# Side-chain substitutions in a minibinder against a NIPSNAP domain

A phenylalanine on one of the target's helices lay at the center of the binding site, between a hydrophobic pocket and the edge of a β-sheet. The target was a NIPSNAP domain-containing protein from a Chloroflexota bacterium, and the binder was an 86-residue miniprotein. All structures and binding outcomes described here were predicted computationally, and none was measured.

Target sequence: MAIVHRRTFFGKPGEGDKIIALLKQGEKLFIKFGMKYKARILSDYNSGRTDRIIWEWEVSSLGQLDADMEKAMKDPKAGAEFGAWFGKLTPLITHAEVDNLAVK

Starting binder sequence: DDDDRDRDDDRLDRLINQIYAEIFLIFFSGNYRLVQIEVRRPDDDSLVFDVRFRIRDDDRDTDLEFVVTAVPDDDDERVVFEERVR

Predicted starting complex, target first:
Amino acid sequence: MAIVHRRTFFGKPGEGDKIIALLKQGEKLFIKFGMKYKARILSDYNSGRTDRIIWEWEVSSLGQLDADMEKAMKDPKAGAEFGAWFGKLTPLITHAEVDNLAVK
Amino acid sequence: DDDDRDRDDDRLDRLINQIYAEIFLIFFSGNYRLVQIEVRRPDDDSLVFDVRFRIRDDDRDTDLEFVVTAVPDDDDERVVFEERVR
């Protein structure tokens, strides 16, 4: 029933702390527009994957994520704020990945 | 004259943020991987942007590449991505 929606951000060298700070800001931004989920931000601990940052959300379905974002974007300020936030994040990373994991 | 830039800068920032918001929505709406985003303004005297971004669609195990022009709509409230001929 529960799904962990995980996004992994692969940071450019030395950018991991900036990515973490932006993801914390992004989490507040999502909550501001009604998208509050059980979430966590994870960074590498002694495994040599420096500047790789993981952001996980627990959701009831992927359709719920899409519906929540569609509702959020009815406020024209959401586009401006998500856009500004995303524009700050993308130069810090080389790429990002998504995984959807079923909670058993 | 320098202060006239404040209104132009605000409009430019709004349009740039809208470009990133449109790209964000594409990535957020599915199981996409973000591979690359490049947003360029080839002419400082216009509000036309060259946008290149590449995503991986994990459901179809394919890469999708978008090379588009982002232009303001008639009301300057949004940008519209126009498909570019190769």

In the starting model, the binder's first helix lay across that phenylalanine, target F86, and its first strand met the target's sheet at A96. At each step, a script made substitutions in the incumbent, the best design so far, and the variant was compared with it.

## The first helix and the adjoining strand

Step 1 combined Y20A and F24L. The predicted effect on affinity was detrimental, and the starting design was retained. Binder Y20 had covered target G83, F86 and G87, while F24 sat among target F30, M69, F82, W85 and F86. The variant could not be placed reliably on the target. Both substitutions removed aromatic bulk, and the smaller leucine may have left the pocket underfilled.

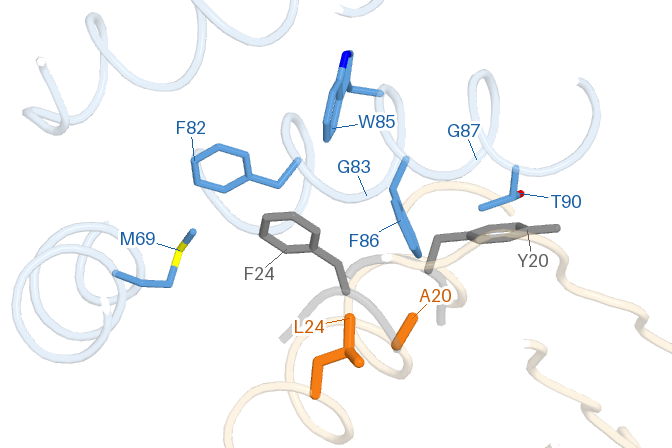
F24L and Y20A overlaid on the incumbent's pose near target M69, F82, G83, W85 and F86, with old side chains in gray, new ones in orange and target residues in blue. In every panel, a dashed line is a polar contact in that particular model; only those that persist from model to model count as bonds in the text.

Step 2 introduced F24Y and I37Y. With these in place, the binder was predicted to bind more loosely, so neither was kept. Binder I37, on the first strand, had rested against target F86 and T90, and the variant had no dependable binding geometry. A hydroxyl at position 24 may suit the nonpolar pocket poorly, although the larger side chain at 37 could also have contributed.

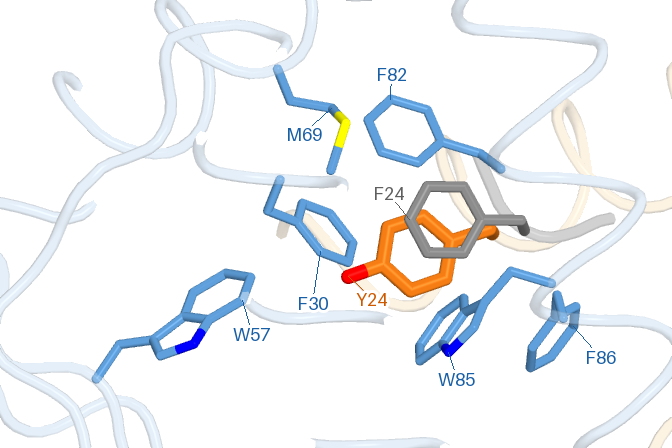
F24Y among target F30, W57, M69, F82, W85 and F86.

Step 3 paired F28M with R33D. Predicted binding rose sharply, and the variant became the incumbent. Binder F28 had contacted target F30, M35, W57, L65 and M69, of which M28 retained F30, W57 and M69. Binder R33 had formed a salt bridge with target E97, whereas D33 placed a like charge near E97 but hydrogen-bonded to the backbone of V98.

Elsewhere, binder F27 reached target F9, and binder R56 gained a salt bridge with D99 and a hydrogen bond to the V98 backbone, while binder I37 lost contact with F86. Flexible methionine may have let the helix settle better, or aspartate may have helped position R56. The two contributions could not be separated.

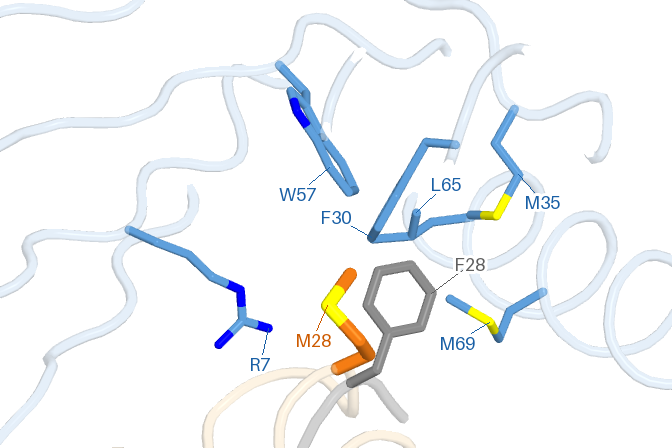
F28M beside target F30, M35, W57, L65 and M69.

Step 4 tested F27S with the reversion D33R. Of the incumbent and this variant, the incumbent was by far the better predicted binder. Binder F27 had lain against target R7, F9, F86 and A96, with a backbone hydrogen bond to R7, and D33 had bonded to the V98 backbone. No trustworthy complex emerged for the variant. Because the starting design had accommodated R33, loss of the ring that spanned the target's helix and sheet was the likelier cause.

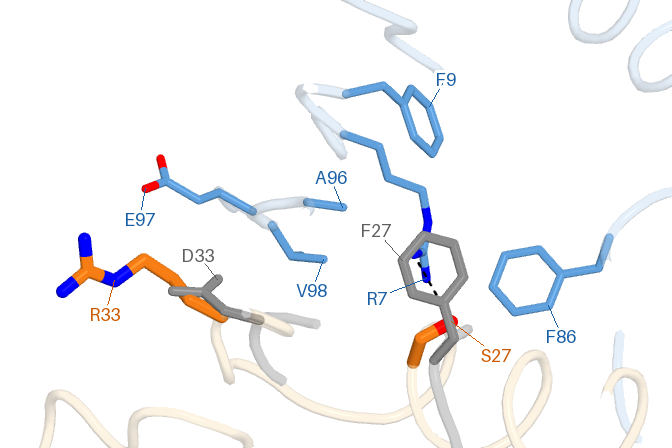
F27S and D33R with target R7, F9, F86, A96, E97 and V98.

## The helix-to-helix face and the pocket

Step 5 made N17L and Y20I. The pair amounted to a large downgrade in predicted binding and was discarded. Binder L17 kept the asparagine's contacts with target G83 and A84 and added A80, while I20 touched G83, F86 and G87 as tyrosine had. These contacts did not explain the loss, although β-branched isoleucine is generally an imperfect fit for a helix.

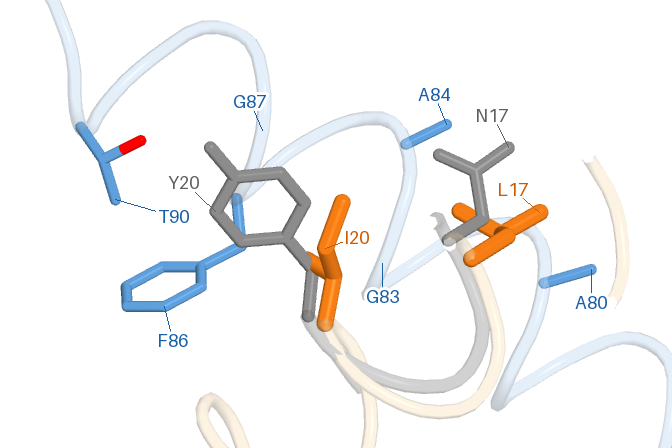
Y20I and N17L facing target A80, G83, A84, F86 and G87.

Step 6 combined Y20F and F24R. The computed effect on affinity was strongly detrimental, and the incumbent stood. The variant's position on the target was uncertain. Binder position 20 had lost only a hydroxyl, whereas position 24 now offered a charge to the pocket lined by target F30, M69, F82, W85 and F86. The cost of burying arginine there was the more plausible explanation.

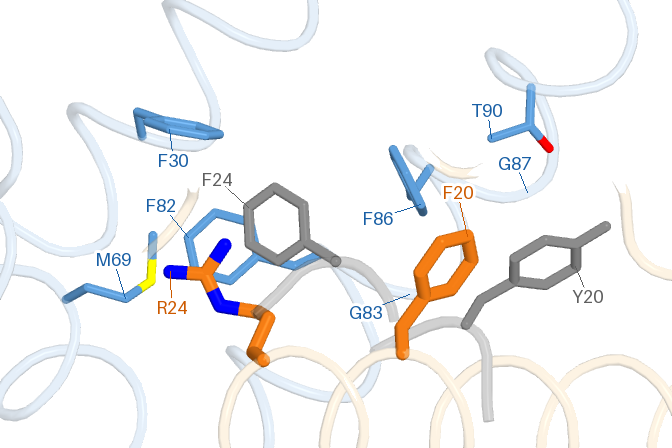
F24R and Y20F overlaid on the incumbent's pose near target F30, M69, F82, G83 and F86.

Step 7 introduced Y20I and M28Y. The resulting binder was expected to bind much more loosely and was set aside. Binder M28 had nestled against target F30, W57 and M69, but no reliable arrangement was found for the variant. A rigid, polar-tipped ring may have fitted that space poorly. However, Y20I had also been part of the loss in step 5, so M28Y could not be singled out.

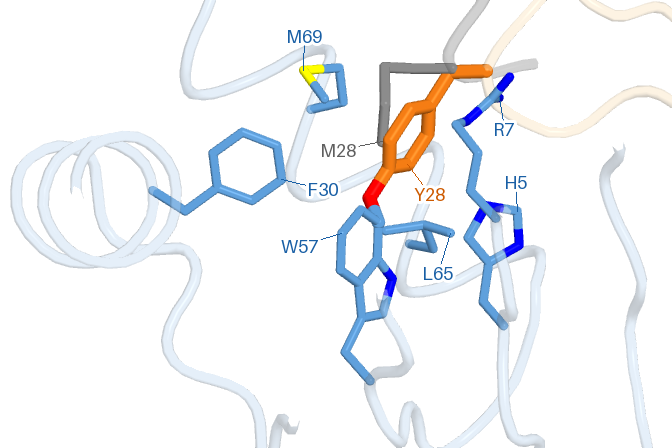
M28Y near target R7, F30, W57, L65 and M69.

Step 8 paired F24Y with L25P. Predicted binding went down, and the incumbent was unchanged. Binder Y24 remained against target M69, F82, W85 and F86 but lost F30. Binder L25 had touched target M69 and M73, and P25 reached only M73. A new hydrogen bond and side-chain contact between binder Y20 and target T90 apparently did not compensate. Tyrosine could thus enter the pocket, though seemingly less snugly, and proline may also have strained the helix.

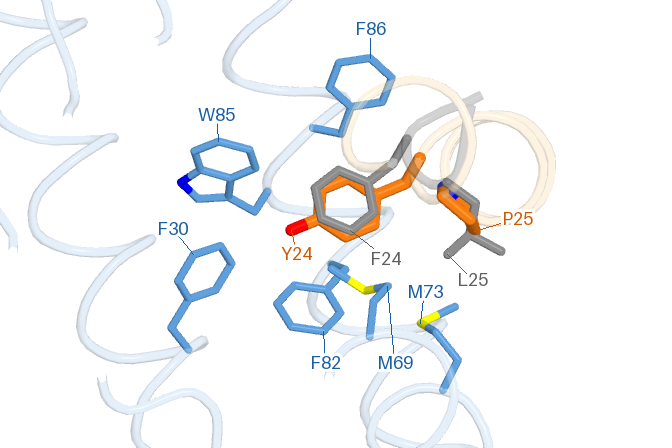
F24Y and L25P against target F30, M69, M73, F82, W85 and F86.

## The rim and the aromatic center

Step 9 tested N17Y and Y32S. Of the two designs, the variant was the better predicted binder, and it became the incumbent. Binder Y17 contacted target A84 but no longer G83. On the first strand, binder Y32 had grazed target R7 and V98, and S32 brushed only V98. Binder F27 also lost contact with A96. The contacts offered no clear reason for the gain.

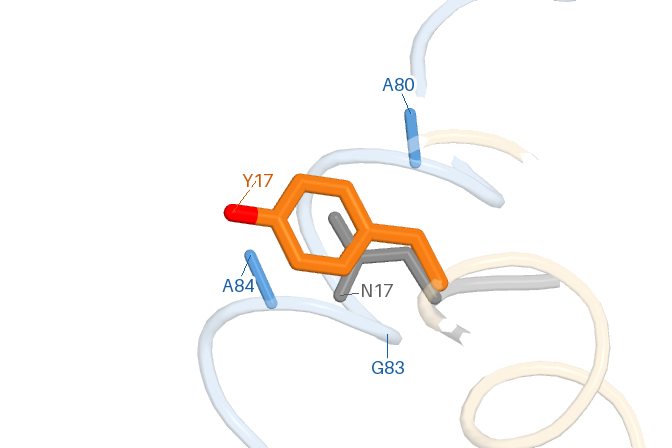
N17Y next to target A80, G83 and A84.

Step 10 made F27D and I37N. Together they were a severe downgrade in modelled binding, and neither was carried forward. Binder F27 had been in contact with target R7, F9 and F86, and I37 with T90. The variant lacked a well-defined binding mode. Although aspartate might in principle pair with R7, it could not cover the target's aromatic rings, a shortcoming it shared with serine in step 4. Asparagine removed further nonpolar surface at 37.

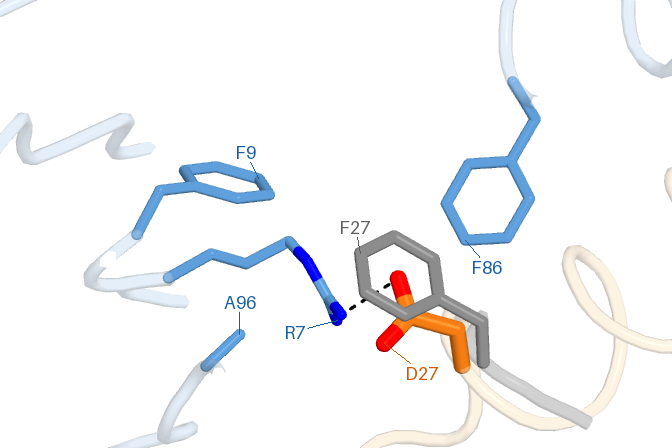
F27D beside target R7, F9, F86 and A96.

Step 11 combined F24Y and L25E. The predicted effect on affinity was highly detrimental, leaving the incumbent in place. The variant could not be docked with confidence. Binder F24 had filled the aromatic pocket, and L25 had lain against target M69 and M73. Methionines offer no partner for a carboxylate, so glutamate may have compounded any cost of the tyrosine hydroxyl.

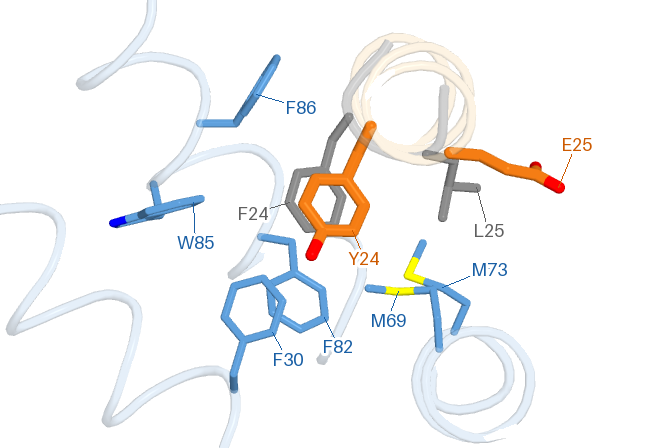
F24Y and L25E with target F30, M69, M73, F82, W85 and F86.

Step 12 introduced Y17D and P72A. With both adopted, the binder was predicted to bind more tightly, and this variant became the incumbent. Binder Y17 had leaned on target A84, whereas D17 only skimmed G83 and A84. Position 72, on the binder's third strand, made no consistent target contact with either residue, and binder F27 regained A96. A large side chain at 17 therefore appeared dispensable. Removing a strand proline may have helped the binder's own fold, but this was not tested alone.

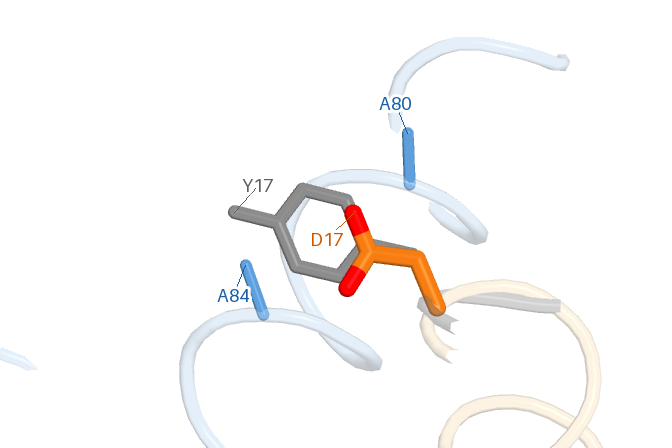
Y17D near target A80 and A84.

## The end of the helix, the loop and the sheet edge

Step 13 paired F27Y with G30Y. Predicted binding fell steeply, and the variant was dropped. Binder Y27 preserved the contacts with target R7, F9, F86 and A96. In the loop, binder Y30 kept the glycine's backbone hydrogen bond to target N100 and added contacts with L62 and D66, while binder L25 lost M73. The contacts accounted poorly for so large a decline. A buried hydroxyl at 27 or excess bulk at 30 might have been responsible.

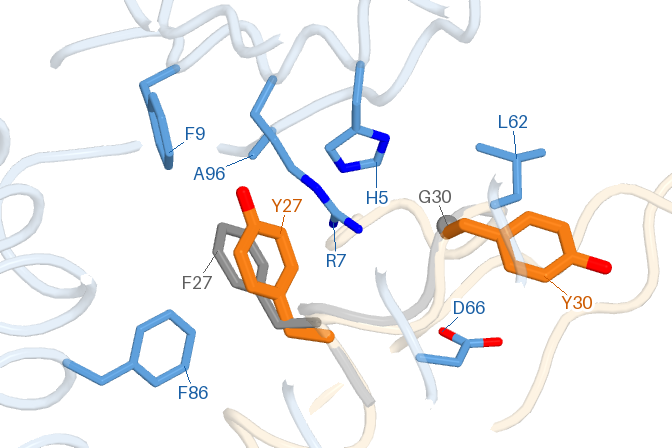
F27Y and G30Y with target R7, F9, L62, D66, F86 and A96.

Step 14 tested M28W and I37Y. Between this variant and the incumbent, the prediction strongly favored the incumbent. Binder W28 kept the methionine's contacts with target F30, W57 and M69, reached R7 and W55, and made a backbone hydrogen bond to R7. Binder Y37 stayed against target T90 and added a hydrogen bond to it. The extra contacts may have come with crowding, consistent with every variant bearing an aromatic at 28 having ranked below its methionine counterpart. I37Y, however, had also appeared in the loss at step 2.

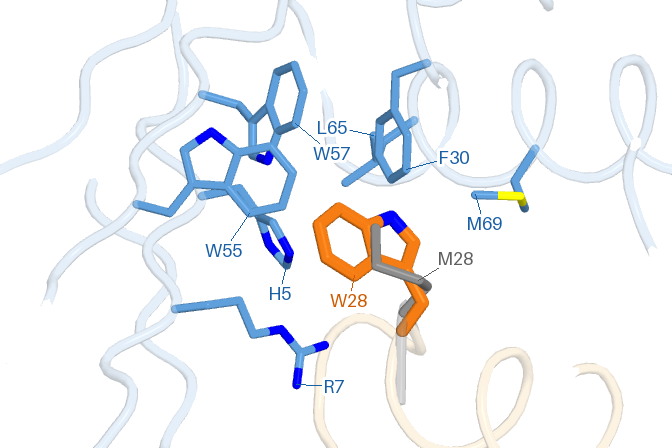
M28W among target R7, F30, W55, W57 and M69.

Step 15 made Y20N and G30P. The pair was essentially neutral for predicted binding, and the incumbent was retained. Binder N20 kept target G83 but gave up F86 and G87. Binder P30 preserved the backbone bond to target N100 and gained L62 and D66. Either both substitutions were tolerated or a gain in the loop offset a loss on the helix. Neither Y20 nor G30 was thus strictly required.

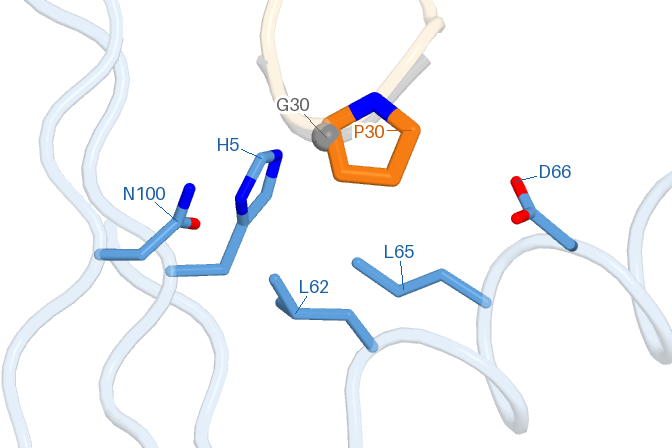
G30P near target L62, L65, D66 and N100.

Step 16 combined D17S and L34W. The expected effect on affinity was markedly detrimental, and both were rejected. Binder S17 lightly touched target G83 and A84, as aspartate had, along with A80. Binder W34 maintained the backbone-to-backbone hydrogen bond with target A96 and added contact with H95. Binder Y20 gained T90 and I37 regained F86, but R56 lost its bond to the V98 backbone. Since the change at 17 was modest, the bulky indole may have disturbed the fit along the sheet edge.

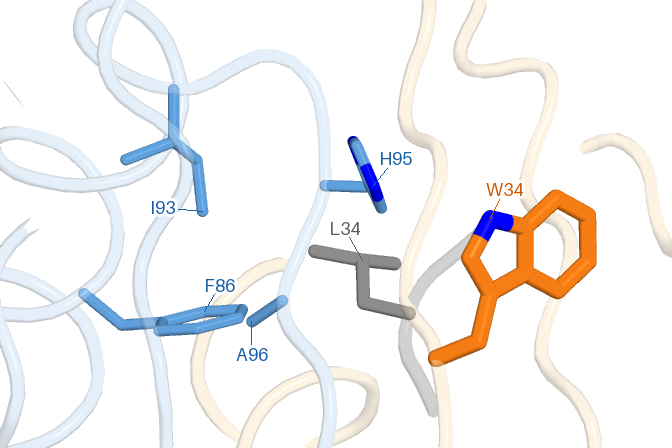
L34W beside target F86, I93, H95 and A96.

## The complete interface

The best design overall came from step 12 and carried N17D, F28M, Y32S, R33D and P72A relative to the start. It was predicted to bind far better than the starting design, and its interface was modelled with confidence.

Final binder sequence: DDDDRDRDDDRLDRLIDQIYAEIFLIFMSGNSDLVQIEVRRPDDDSLVFDVRFRIRDDDRDTDLEFVVTAVADDDDERVVFEERVR

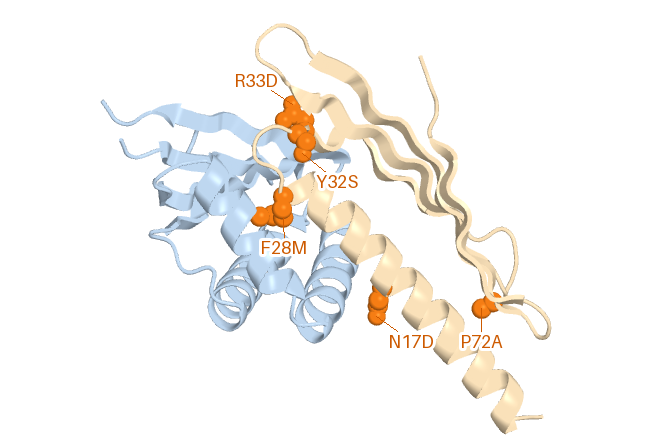
The final complex, with the target in pale blue, the binder in pale orange and side chains that differ from the start as orange spheres.

Because substitutions were always paired, preferences at single positions remained inferences. The predictions favored a nonpolar face on the binder's first helix. F24 filled the target's F30, M69, F82, W85 and F86 pocket, and F27 spanned R7, F9, F86 and A96. Every variant that replaced either phenylalanine fared worse, even with tyrosine. Leucine was favored at 25, against target M69 and M73, and flexible methionine at 28, against F30, W57 and M69. Binder Y20, A21, I23 and I37 completed the contact with the target's helical surface, with some latitude at 20.

Along the sheet, the favored design relied on hydrogen bonds involving backbone atoms: binder F27 and S29 to target R7, G30 to N100, L34 to A96, and D33 and R56 to V98. Small polar residues sufficed at 17 and 32, and the starting salt bridge to target E97 was dispensable. The predictions argued against charged or polar side chains at 24, 25 and 27, proline at 25, and large rings at 28, 34 or 37, even where those rings added contacts.